# Editing an antibody against a RelE/ParE family toxin

The target was a type II toxin-antitoxin system RelE/ParE family toxin from the Terrabacteria group.

Target sequence: MAKVHYSHIALKDLQDLSGYILDNWGEHVAQRVLKKITTDIRKLEQYPTLGADLGKIIDVPTDYRYIFSEKNYVFYRIRADSIHIIRVLNEQQDYMQQLFG

Starting antibody Fv, numbered sequentially along each chain: VH: QVQLQQSGPRLVRPSQTLSLTCAISGDSISNEDYSWSWIRQSPSRGLEWLGRTYYLLRWKNDYAVSVKSRITVNPDTSRNQFTLQLNSVTPEDTALYYCARGDEFDEDFDIWGQGTLVTVSS VL: QSALTQPASVSGSPGQSITISCTGTSSDIGYYDYVSWYQQHPDKAPKVLLYEVSERASGVSSRFSGSKSGNTASLTISGLQAEDQADYHCSSLTRGLTFVFGGGTKLTVL

In silico complex, binder last:
Amino acid sequence: MAKVHYSHIALKDLQDLSGYILDNWGEHVAQRVLKKITTDIRKLEQYPTLGADLGKIIDVPTDYRYIFSEKNYVFYRIRADSIHIIRVLNEQQDYMQQLFG
Amino acid sequence: QVQLQQSGPRLVRPSQTLSLTCAISGDSISNEDYSWSWIRQSPSRGLEWLGRTYYLLRWKNDYAVSVKSRITVNPDTSRNQFTLQLNSVTPEDTALYYCARGDEFDEDFDIWGQGTLVTVSS
Amino acid sequence: QSALTQPASVSGSPGQSITISCTGTSSDIGYYDYVSWYQQHPDKAPKVLLYEVSERASGVSSRFSGSKSGNTASLTISGLQAEDQADYHCSSLTRGLTFVFGGGTKLTVL
Repeated sequence: MAKVHYSHIALKDLQDLSGYILDNWGEHVAQRVLKKITTDIRKLEQYPTLGADLGKIIDVPTDYRYIFSEKNYVFYRIRADSIHIIRVLNEQQDYMQQLFG
Repeated sequence: QVQLQQSGPRLVRPSQTLSLTCAISGDSISNEDYSWSWIRQSPSRGLEWLGRTYYLLRWKNDYAVSVKSRITVNPDTSRNQFTLQLNSVTPEDTALYYCARGDEFDEDFDIWGQGTLVTVSS
Repeated sequence: QSALTQPASVSGSPGQSITISCTGTSSDIGYYDYVSWYQQHPDKAPKVLLYEVSERASGVSSRFSGSKSGNTASLTISGLQAEDQADYHCSSLTRGLTFVFGGGTKLTVL
């Protein structure tokens, strides 16, 4: 069973998202959204290929995959015994620029 | 096995630029799992992280606030090495300088260079 | 001044347990749970012992353990041995995605 590891930038993405939700919708919504996102990420430990293969969708060579949770894309890649979470980016952000620009 | 080998001058005059090089063997500087840092150590301040370069979809840099206006850390993919340039040095920049590999996902600074003692004096 | 505060020295006898503290601001150490500890013997580069507060690096004895509460992290060494005599440094990932270190603690085994 693979283990999930977050990049330092992905940790900040989650904390910034939590702060944004807290400021706009309160603590209960923030806790619920973040719990859903982290629960969906945890599923990758059992099902590493659950997310879509980004390399088959865009015309850029990459081994990244993604899942979609609570209006956010979670970009990740698979290693031998681990899942590396690269970024957590909101659907309204220019995530292609954030990833590749 | 991954090793970091440092080179560069040991004496720099005030107001000049301190330049050091760290050569990587056993792995690629472009390996997205790692970042490549400079850390210095002095008796008065202990260990001090200065900055890093790393490749995550593109080359990125992070620098400590205390040196951000004076520091550059550059990768050299053709030579598989990275450099430190610290401008406008003063005697307070006298320290033992290390390069170090940081694990972006698991362990912080798990591999260190041998260290280079740099003295800044007139 | 170091961003993280450690005691300058601690001492213990073989077989005892000791604890080294590492304290900073919420922005420097309290925001993430990403604290590491390093052992440094004289004239050697630091060697990572713990990362992510409590995870042991490969090959590190289970005598080394870590914890964090609020803005204070702790390294505990149980069953002290002579070779544990060294300097110990903490580090943390800051809110701004930079790293800060403690001032270091000299451990003497008597």

All structures and outcomes here were computed, and none was confirmed by experiment.

## 1. Heavy-chain Phe105 and light-chain Tyr34

The first design changed heavy-chain Phe105 to Val and light-chain Tyr34 to Lys. Phe105 had rested against the target's His5, Tyr6, Ser7, His84 and Ile86, and Tyr34 against its His8 and Leu11.

Compared with the starting antibody, the first incumbent, the pair was expected to hurt badly. No reliable complex emerged. Losing two aromatic surfaces was a plausible cause, though their effects could not be separated.

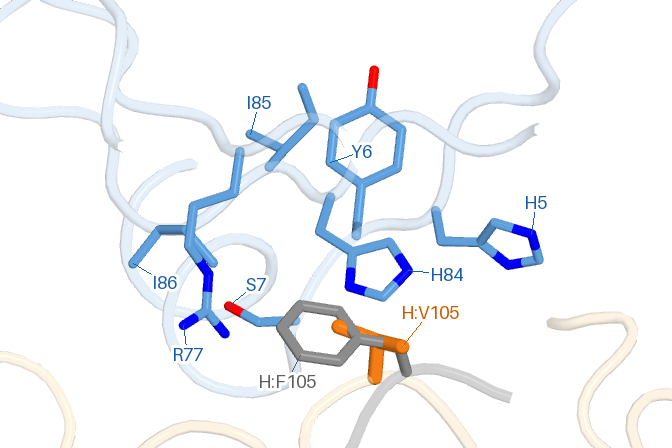
Heavy-chain Phe105 to Val, with the old side chain gray, the new one orange and target residues, including His5, His84 and Ile86, blue. Throughout, dashed lines are the polar contacts of just the one model drawn; the text counts only contacts that most of the models share.

## 2. Heavy-chain Leu57 and light-chain Leu97

Heavy-chain Leu57 to Ile came with light-chain Leu97 to Trp. The former leucine had touched target Tyr64, Leu99 and Phe100, the latter target His8, Ile9 and Lys12.

This design was computed to be strongly unfavorable, and its placement was uncertain. Tryptophan may have been too bulky, or isoleucine the wrong shape.

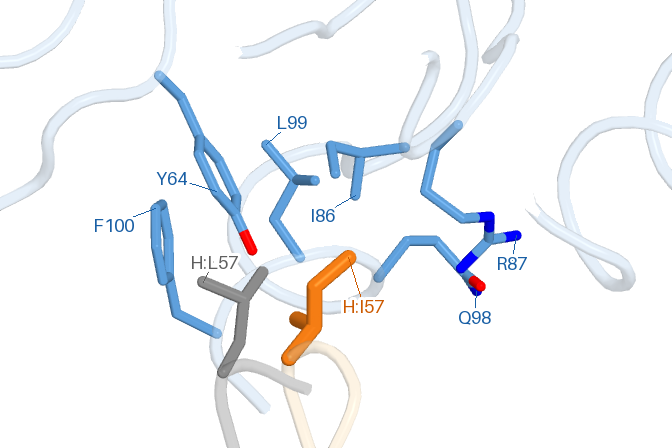
Heavy-chain Leu57 to Ile near target Tyr64, Leu99 and Phe100.

## 3. Heavy-chain Glu32 and light-chain Tyr32

The edits were heavy-chain Glu32 to Val and light-chain Tyr32 to Arg. The glutamate had formed a hydrogen bond with target Tyr64 and a salt bridge with target Arg77, while the tyrosine lay against target Leu11.

Together they were expected to hurt severely. The prediction offered no trustworthy arrangement, but removing a charge pair and placing a charge beside a leucine could both have been costly.

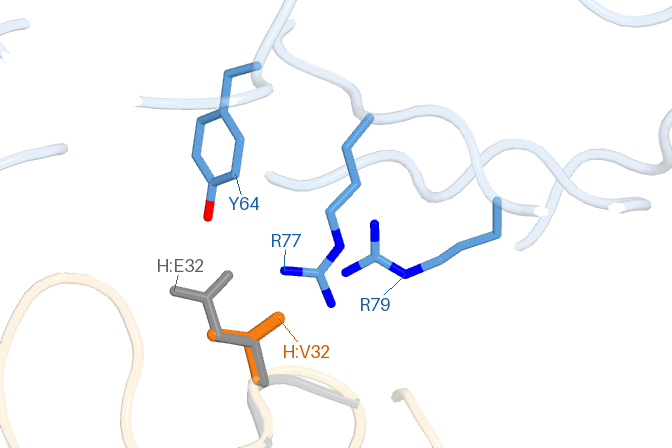
Heavy-chain Glu32 to Val, overlaid on the earlier design's pose, with target Tyr64, Arg77 and Arg79.

## 4. Light-chain Tyr32 and Leu97

Light-chain Tyr32 to Asp and Leu97 to Asp put acids where the antibody had met target Leu11 and target His8, Ile9 and Lys12, respectively.

The result was computed to be highly unfavorable, with no dependable binding geometry. Short, charged side chains were probably poor partners for the nonpolar parts of this target helix.

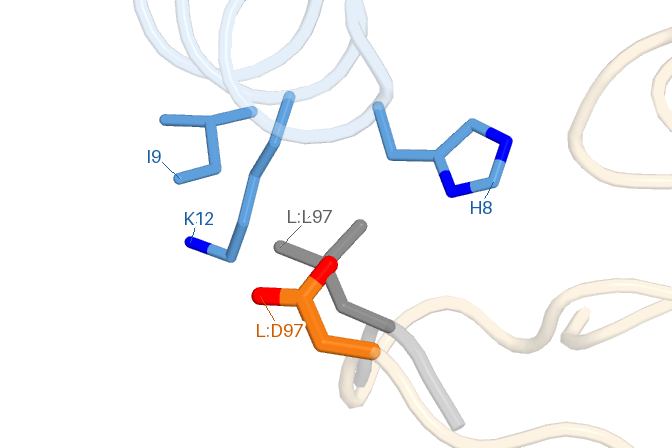
Light-chain Leu97 to Asp, superimposed on the earlier design's pose, with target His8, Ile9 and Lys12.

## 5. Heavy-chain Leu56

A single edit, heavy-chain Leu56 to Tyr, replaced a side chain in contact with target Ile86.

It was expected to hurt, and the antibody could not be placed with confidence. Tyrosine's size or its polar hydroxyl might have suited this spot poorly.

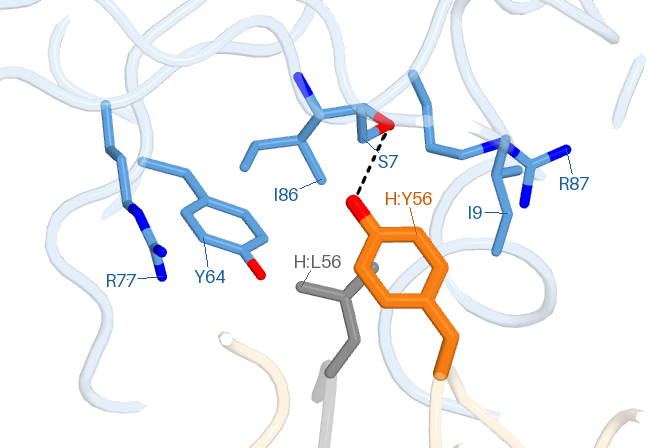
Heavy-chain Leu56 to Tyr among target Ile9, Ile86 and Arg87.

## 6. Heavy-chain Tyr54

Heavy-chain Tyr54 to Trp enlarged a residue that had only grazed target Ile9.

The edit was computed to be unfavorable. The larger ring may have crowded its surroundings, though the modelled complex was too uncertain to show this.

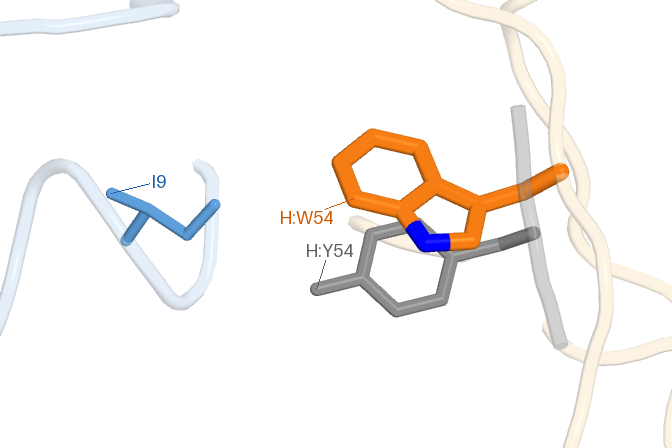
Heavy-chain Tyr54 to Trp beside target Ile9.

## 7. Heavy-chain Glu107 and light-chain Phe99

This design combined heavy-chain Glu107 to His with light-chain Phe99 to Leu. Glu107 had made no consistent contact with the target, whereas Phe99 had leaned on target His8.

The combination was expected to help greatly, and it became the incumbent. His107 hydrogen-bonded to the backbone of target Tyr6 and settled against target Ser7 and His8, while the new leucine found no lasting partner. Heavy-chain Tyr54 and Asp62 gained hydrogen bonds to target His8, as some light-chain contacts with target His8 and Gln15 disappeared. The histidine's ring plausibly offered a mix of packing and hydrogen bonding that glutamate had not, although this design alone could not divide the credit.

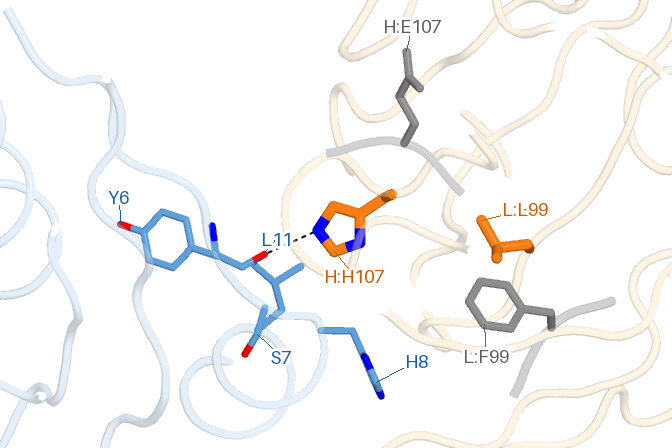
Heavy-chain Glu107 to His and light-chain Phe99 to Leu, with target Tyr6, Ser7, His8 and Leu11.

## 8. Heavy-chain Asp33 and light-chain Tyr32

Heavy-chain Asp33 to Lys was paired with light-chain Tyr32 to Trp. Asp33 had formed salt bridges with target Arg77 and Arg79. Tyr32 had touched target Leu11 and hydrogen-bonded to target Gln15.

The pair was computed to be very unfavorable and gave no convincing complex. Lysine would presumably repel the arginines, and tryptophan lacked tyrosine's hydroxyl, so either could have contributed.

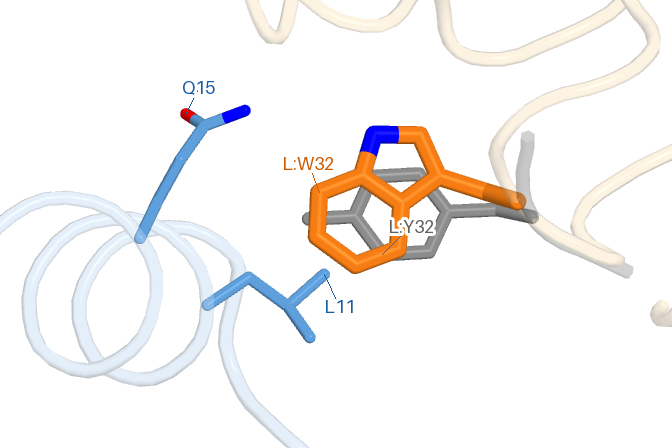
Light-chain Tyr32 to Trp next to target Leu11 and Gln15.

## 9. Heavy-chain Leu56

Heavy-chain Leu56 to Ile reshaped a side chain that, in the incumbent, reached both target Ile9 and Ile86.

The edit was computed to be roughly neutral, so the incumbent stayed. Isoleucine kept the Ile9 contact but lost Ile86, suggesting that the latter contact mattered little here.

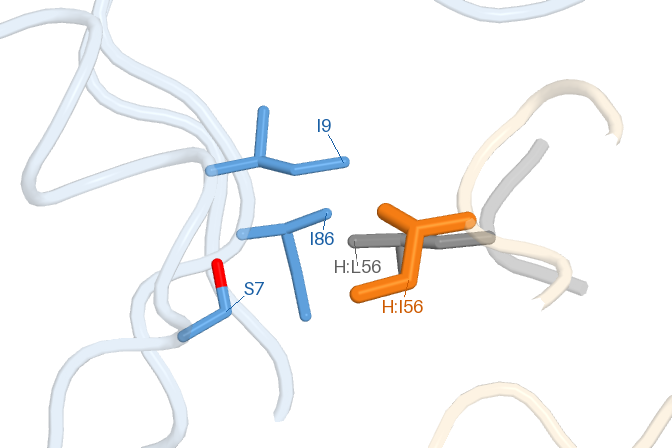
Heavy-chain Leu56 to Ile with target Ser7, Ile9 and Ile86.

## 10. Heavy-chain Glu32

Heavy-chain Glu32 to Ile removed the acid that had hydrogen-bonded to target Tyr64 and paired with target Arg77.

On its own, this edit was expected to hurt substantially. Isoleucine only brushed those residues, and heavy-chain Asp62 lost its hydrogen bond to target His8. The likely reason was that a hydrocarbon could neither accept a hydrogen bond nor balance arginine's charge, which also fitted valine in design 3.

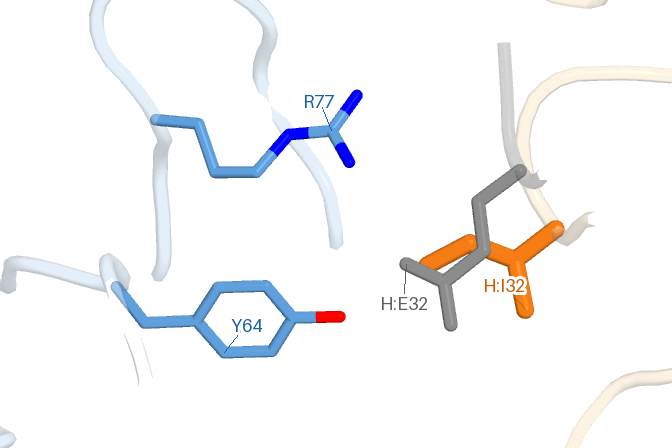
Heavy-chain Glu32 to Ile near target Tyr64 and Arg77.

## 11. Light-chain Leu99

Light-chain Leu99 to Phe restored the starting residue where leucine had made no stable target contact.

The reversal was computed to be favorable and was carried forward. Phe99 made no stable contact either, and although heavy-chain Leu57 gained one with target Phe100, the contacts did not clearly explain the benefit. The new incumbent differed from the start only by heavy-chain His107, which identified that edit as the source of the gain in design 7.

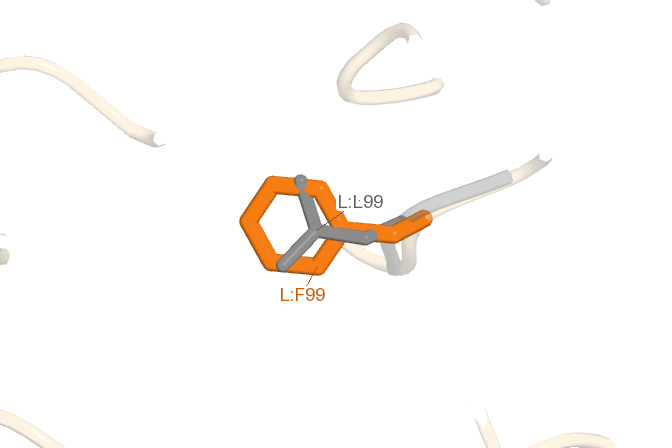
Light-chain Leu99 to Phe, with no target residue close enough to draw.

## 12. Heavy-chain Arg52 and Phe105

Heavy-chain Arg52 to Asn accompanied heavy-chain Phe105 to Thr. Arg52 had lain against target His8, and Phe105 had spanned target His5, Tyr6, Ser7, His84 and Ile86.

These edits were expected to hurt a great deal. Asn52 had no regular target contact, and Thr105 retained only His5 and His84, adding a backbone hydrogen bond to the former. Light-chain Glu55 also lost a salt bridge to target Lys3. Both smaller side chains probably left target surface uncovered.

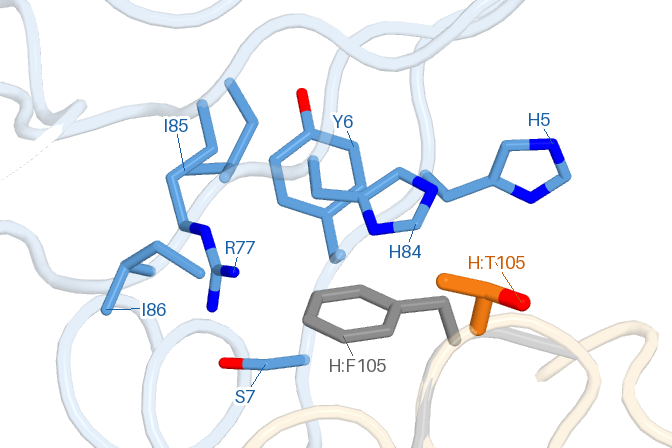
Heavy-chain Phe105 to Thr with target His5, Tyr6, Ser7, His84 and Ile86.

## 13. Heavy-chain Leu57

Heavy-chain Leu57 to Val shortened a residue that had met Gln98, Leu99 and Phe100 near the target's C terminus.

The edit was expected to help, making this design the incumbent. Valine kept target Leu99 and Phe100 but released Gln98, and heavy-chain Asp33 lost its salt bridge to target Arg79. Those losses did not explain the gain; perhaps the compact side chain sat more comfortably against the helix.

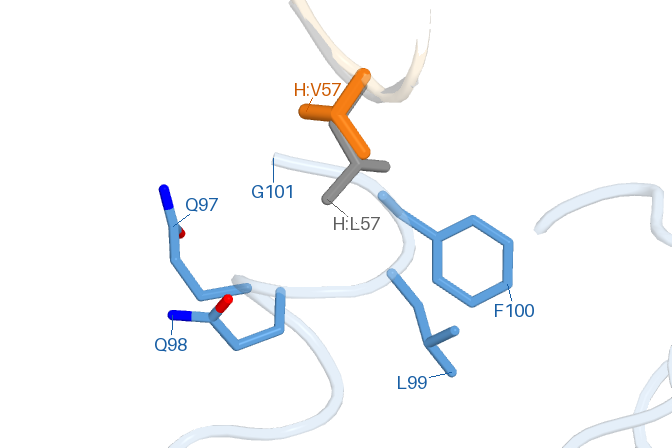
Heavy-chain Leu57 to Val beside target Gln98, Leu99 and Phe100.

## 14. Heavy-chain Phe105

Heavy-chain Phe105 to Thr now came alone, removing the ring that covered target His5, Tyr6, Ser7, His84 and Ile86.

It was computed to be strongly unfavorable. Threonine again reached only His5 and His84, and light-chain Glu52 lost a hydrogen bond to target His5. Contacts regained elsewhere, with target Tyr64, Arg79 and Ile86, did not compensate. A broad ring seemed necessary to bridge these target strands.

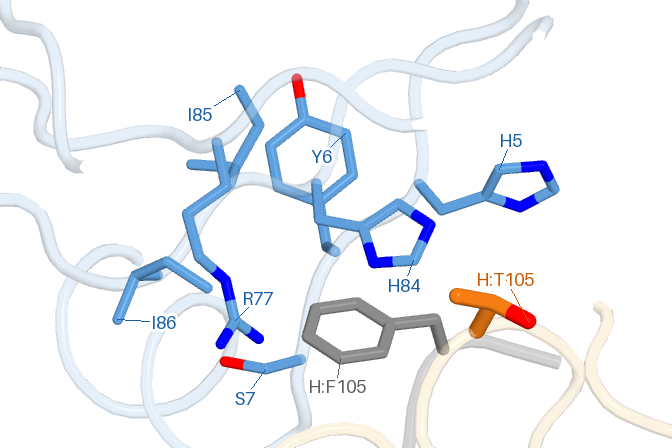
Heavy-chain Phe105 to Thr amid target residues including His5, His84 and Ile86.

## 15. Heavy-chain Glu104 and Phe105

Two heavy-chain neighbors changed, Glu104 to Tyr and Phe105 to Leu. Glu104 had touched and hydrogen-bonded to target His8, while Phe105 covered the patch around target His5 and Ile86.

The design was expected to hurt markedly. Tyr104 met target Ser7 instead of His8, and Leu105 missed target Tyr6 and Ile86. Hydrophobicity alone may have been insufficient at position 105, though the lost hydrogen bond could also have mattered.

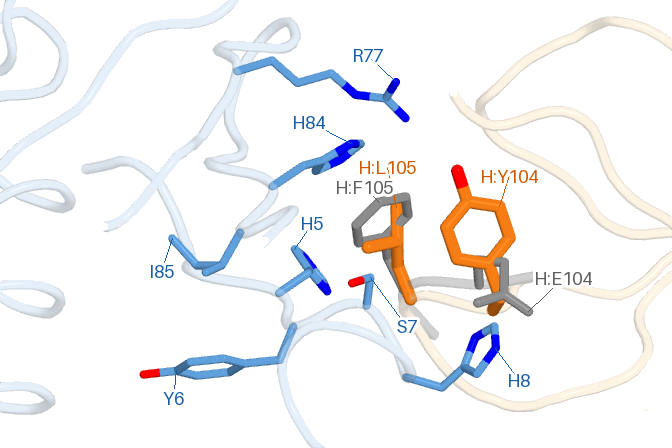
Heavy-chain Phe105 to Leu and Glu104 to Tyr, with target His5, Ser7, His8 and His84.

## 16. Heavy-chain Val57 and Asp103

Heavy-chain Val57 to Leu was joined by heavy-chain Asp103 to Glu. Val57 had contacted target Leu99 and Phe100, whereas Asp103 had no persistent target partner.

The pair was computed to be unfavorable. Leu57 added target Tyr64, Glu103 remained unengaged, and heavy-chain Tyr54 lost its hold on target His8. This agreed with the preference for valine in design 13, without excluding a cost from Glu103.

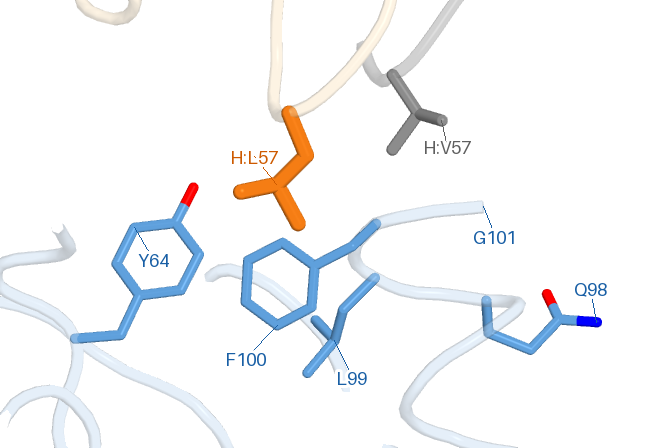
Heavy-chain Val57 to Leu near target Tyr64, Leu99 and Phe100.

## 17. Heavy-chain Arg52 and light-chain Arg95

The edits were heavy-chain Arg52 to Gly and light-chain Arg95 to His. Arg52 had rested on target His8, and the backbone of Arg95 had hydrogen-bonded to target Gln15.

Together they were expected to hurt. His95 preserved that bond and added packing against Gln15, but Gly52 lost contact, and heavy-chain Tyr54 lost its hydrogen bond to target His8. Weaker support around that histidine was one plausible explanation.

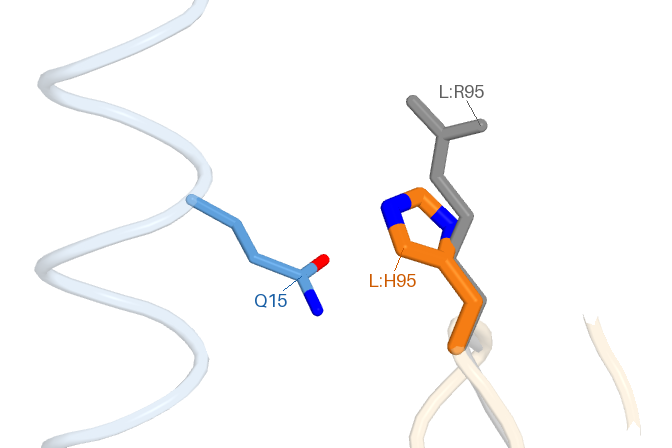
Light-chain Arg95 to His beside target Gln15.

## 18. Heavy-chain Tyr54 and Leu56

This design changed heavy-chain Tyr54 to His and heavy-chain Leu56 to Phe. Both had touched target Ile9, and Tyr54 had also contacted target His8, partly through a hydrogen bond.

The pair was computed to be favorable, and the design became the incumbent. His54 only skimmed Ile9, but Phe56 extended across target Ile9, Ile86 and Arg87. Target His8 gained hydrogen bonds to the backbones of heavy-chain Glu104 and light-chain Leu97, while losing its earlier Glu104 contacts.

The wider reach of Phe56 may have helped, but neither edit was tested alone. Since tyrosine at position 56 had been unfavorable in design 5, a ring there might have needed to lack the hydroxyl or to have a smaller neighbor at 54.

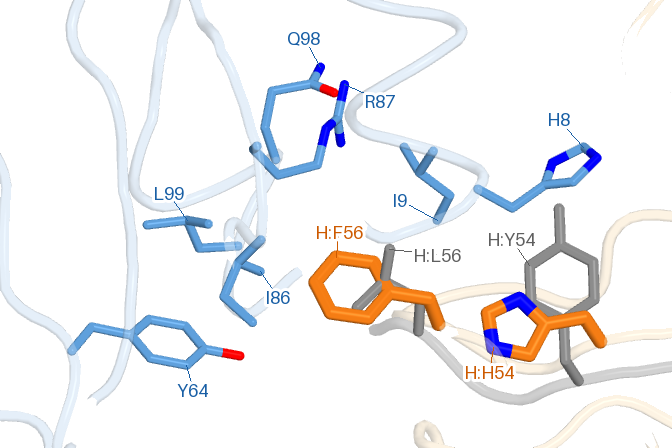
Heavy-chain Leu56 to Phe and Tyr54 to His, with target His8, Ile9, Ile86 and Arg87.

## What the predictions favored

Design 18 was the best overall, computed to be far more favorable than the start and modelled with a confident interface. It carried four heavy-chain edits: Tyr54 to His, Leu56 to Phe, Leu57 to Val and Glu107 to His.

Final sequence: VH: QVQLQQSGPRLVRPSQTLSLTCAISGDSISNEDYSWSWIRQSPSRGLEWLGRTHYFVRWKNDYAVSVKSRITVNPDTSRNQFTLQLNSVTPEDTALYYCARGDEFDHDFDIWGQGTLVTVSS VL: QSALTQPASVSGSPGQSITISCTGTSSDIGYYDYVSWYQQHPDKAPKVLLYEVSERASGVSSRFSGSKSGNTASLTISGLQAEDQADYHCSSLTRGLTFVFGGGTKLTVL

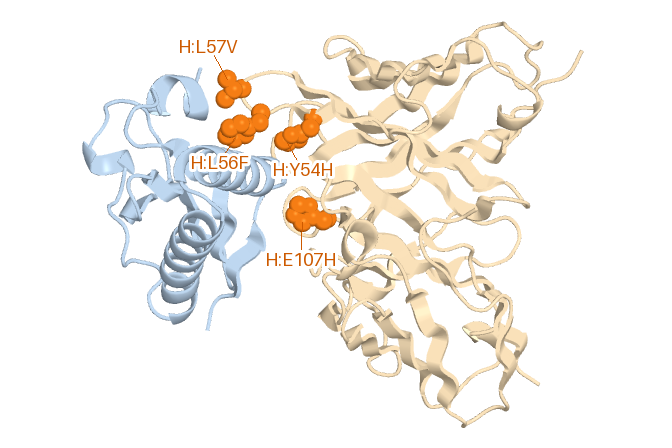
The whole final complex, with the target pale blue, the antibody pale orange and side chains that differ from the start as orange spheres.

The predictions favored two rings in the third heavy-chain binding loop: Phe105 spread across the target strands bearing His5, His84 and Ile86, and His107 bonded to the backbone of target Tyr6 while touching target His8. In the second heavy-chain loop, they favored a compact, nonpolar Val57 against target Leu99 and Phe100, the His54 and Phe56 pair near target Ile9, and probably Arg52 against target His8.

Acids appeared to suit the target's basic residues, with heavy-chain Asp33 facing target Arg77 and light-chain Glu52 and Glu55 facing target Lys3. Heavy-chain Glu32 also seemed worth keeping, although it had no steady contact in the final model. Light-chain Tyr32, Tyr34 and Leu97 supplied aromatic and nonpolar surface for the target helix around Leu11, but were only ever edited in pairs.

The clearest things to avoid were a small side chain at heavy-chain 105 and a nonpolar one at heavy-chain 32, followed by tryptophan at heavy-chain 54 and tyrosine at heavy-chain 56. Paired edits also argued, less directly, against a positive charge facing the target's arginines and against charges on the light-chain positions covering its helix.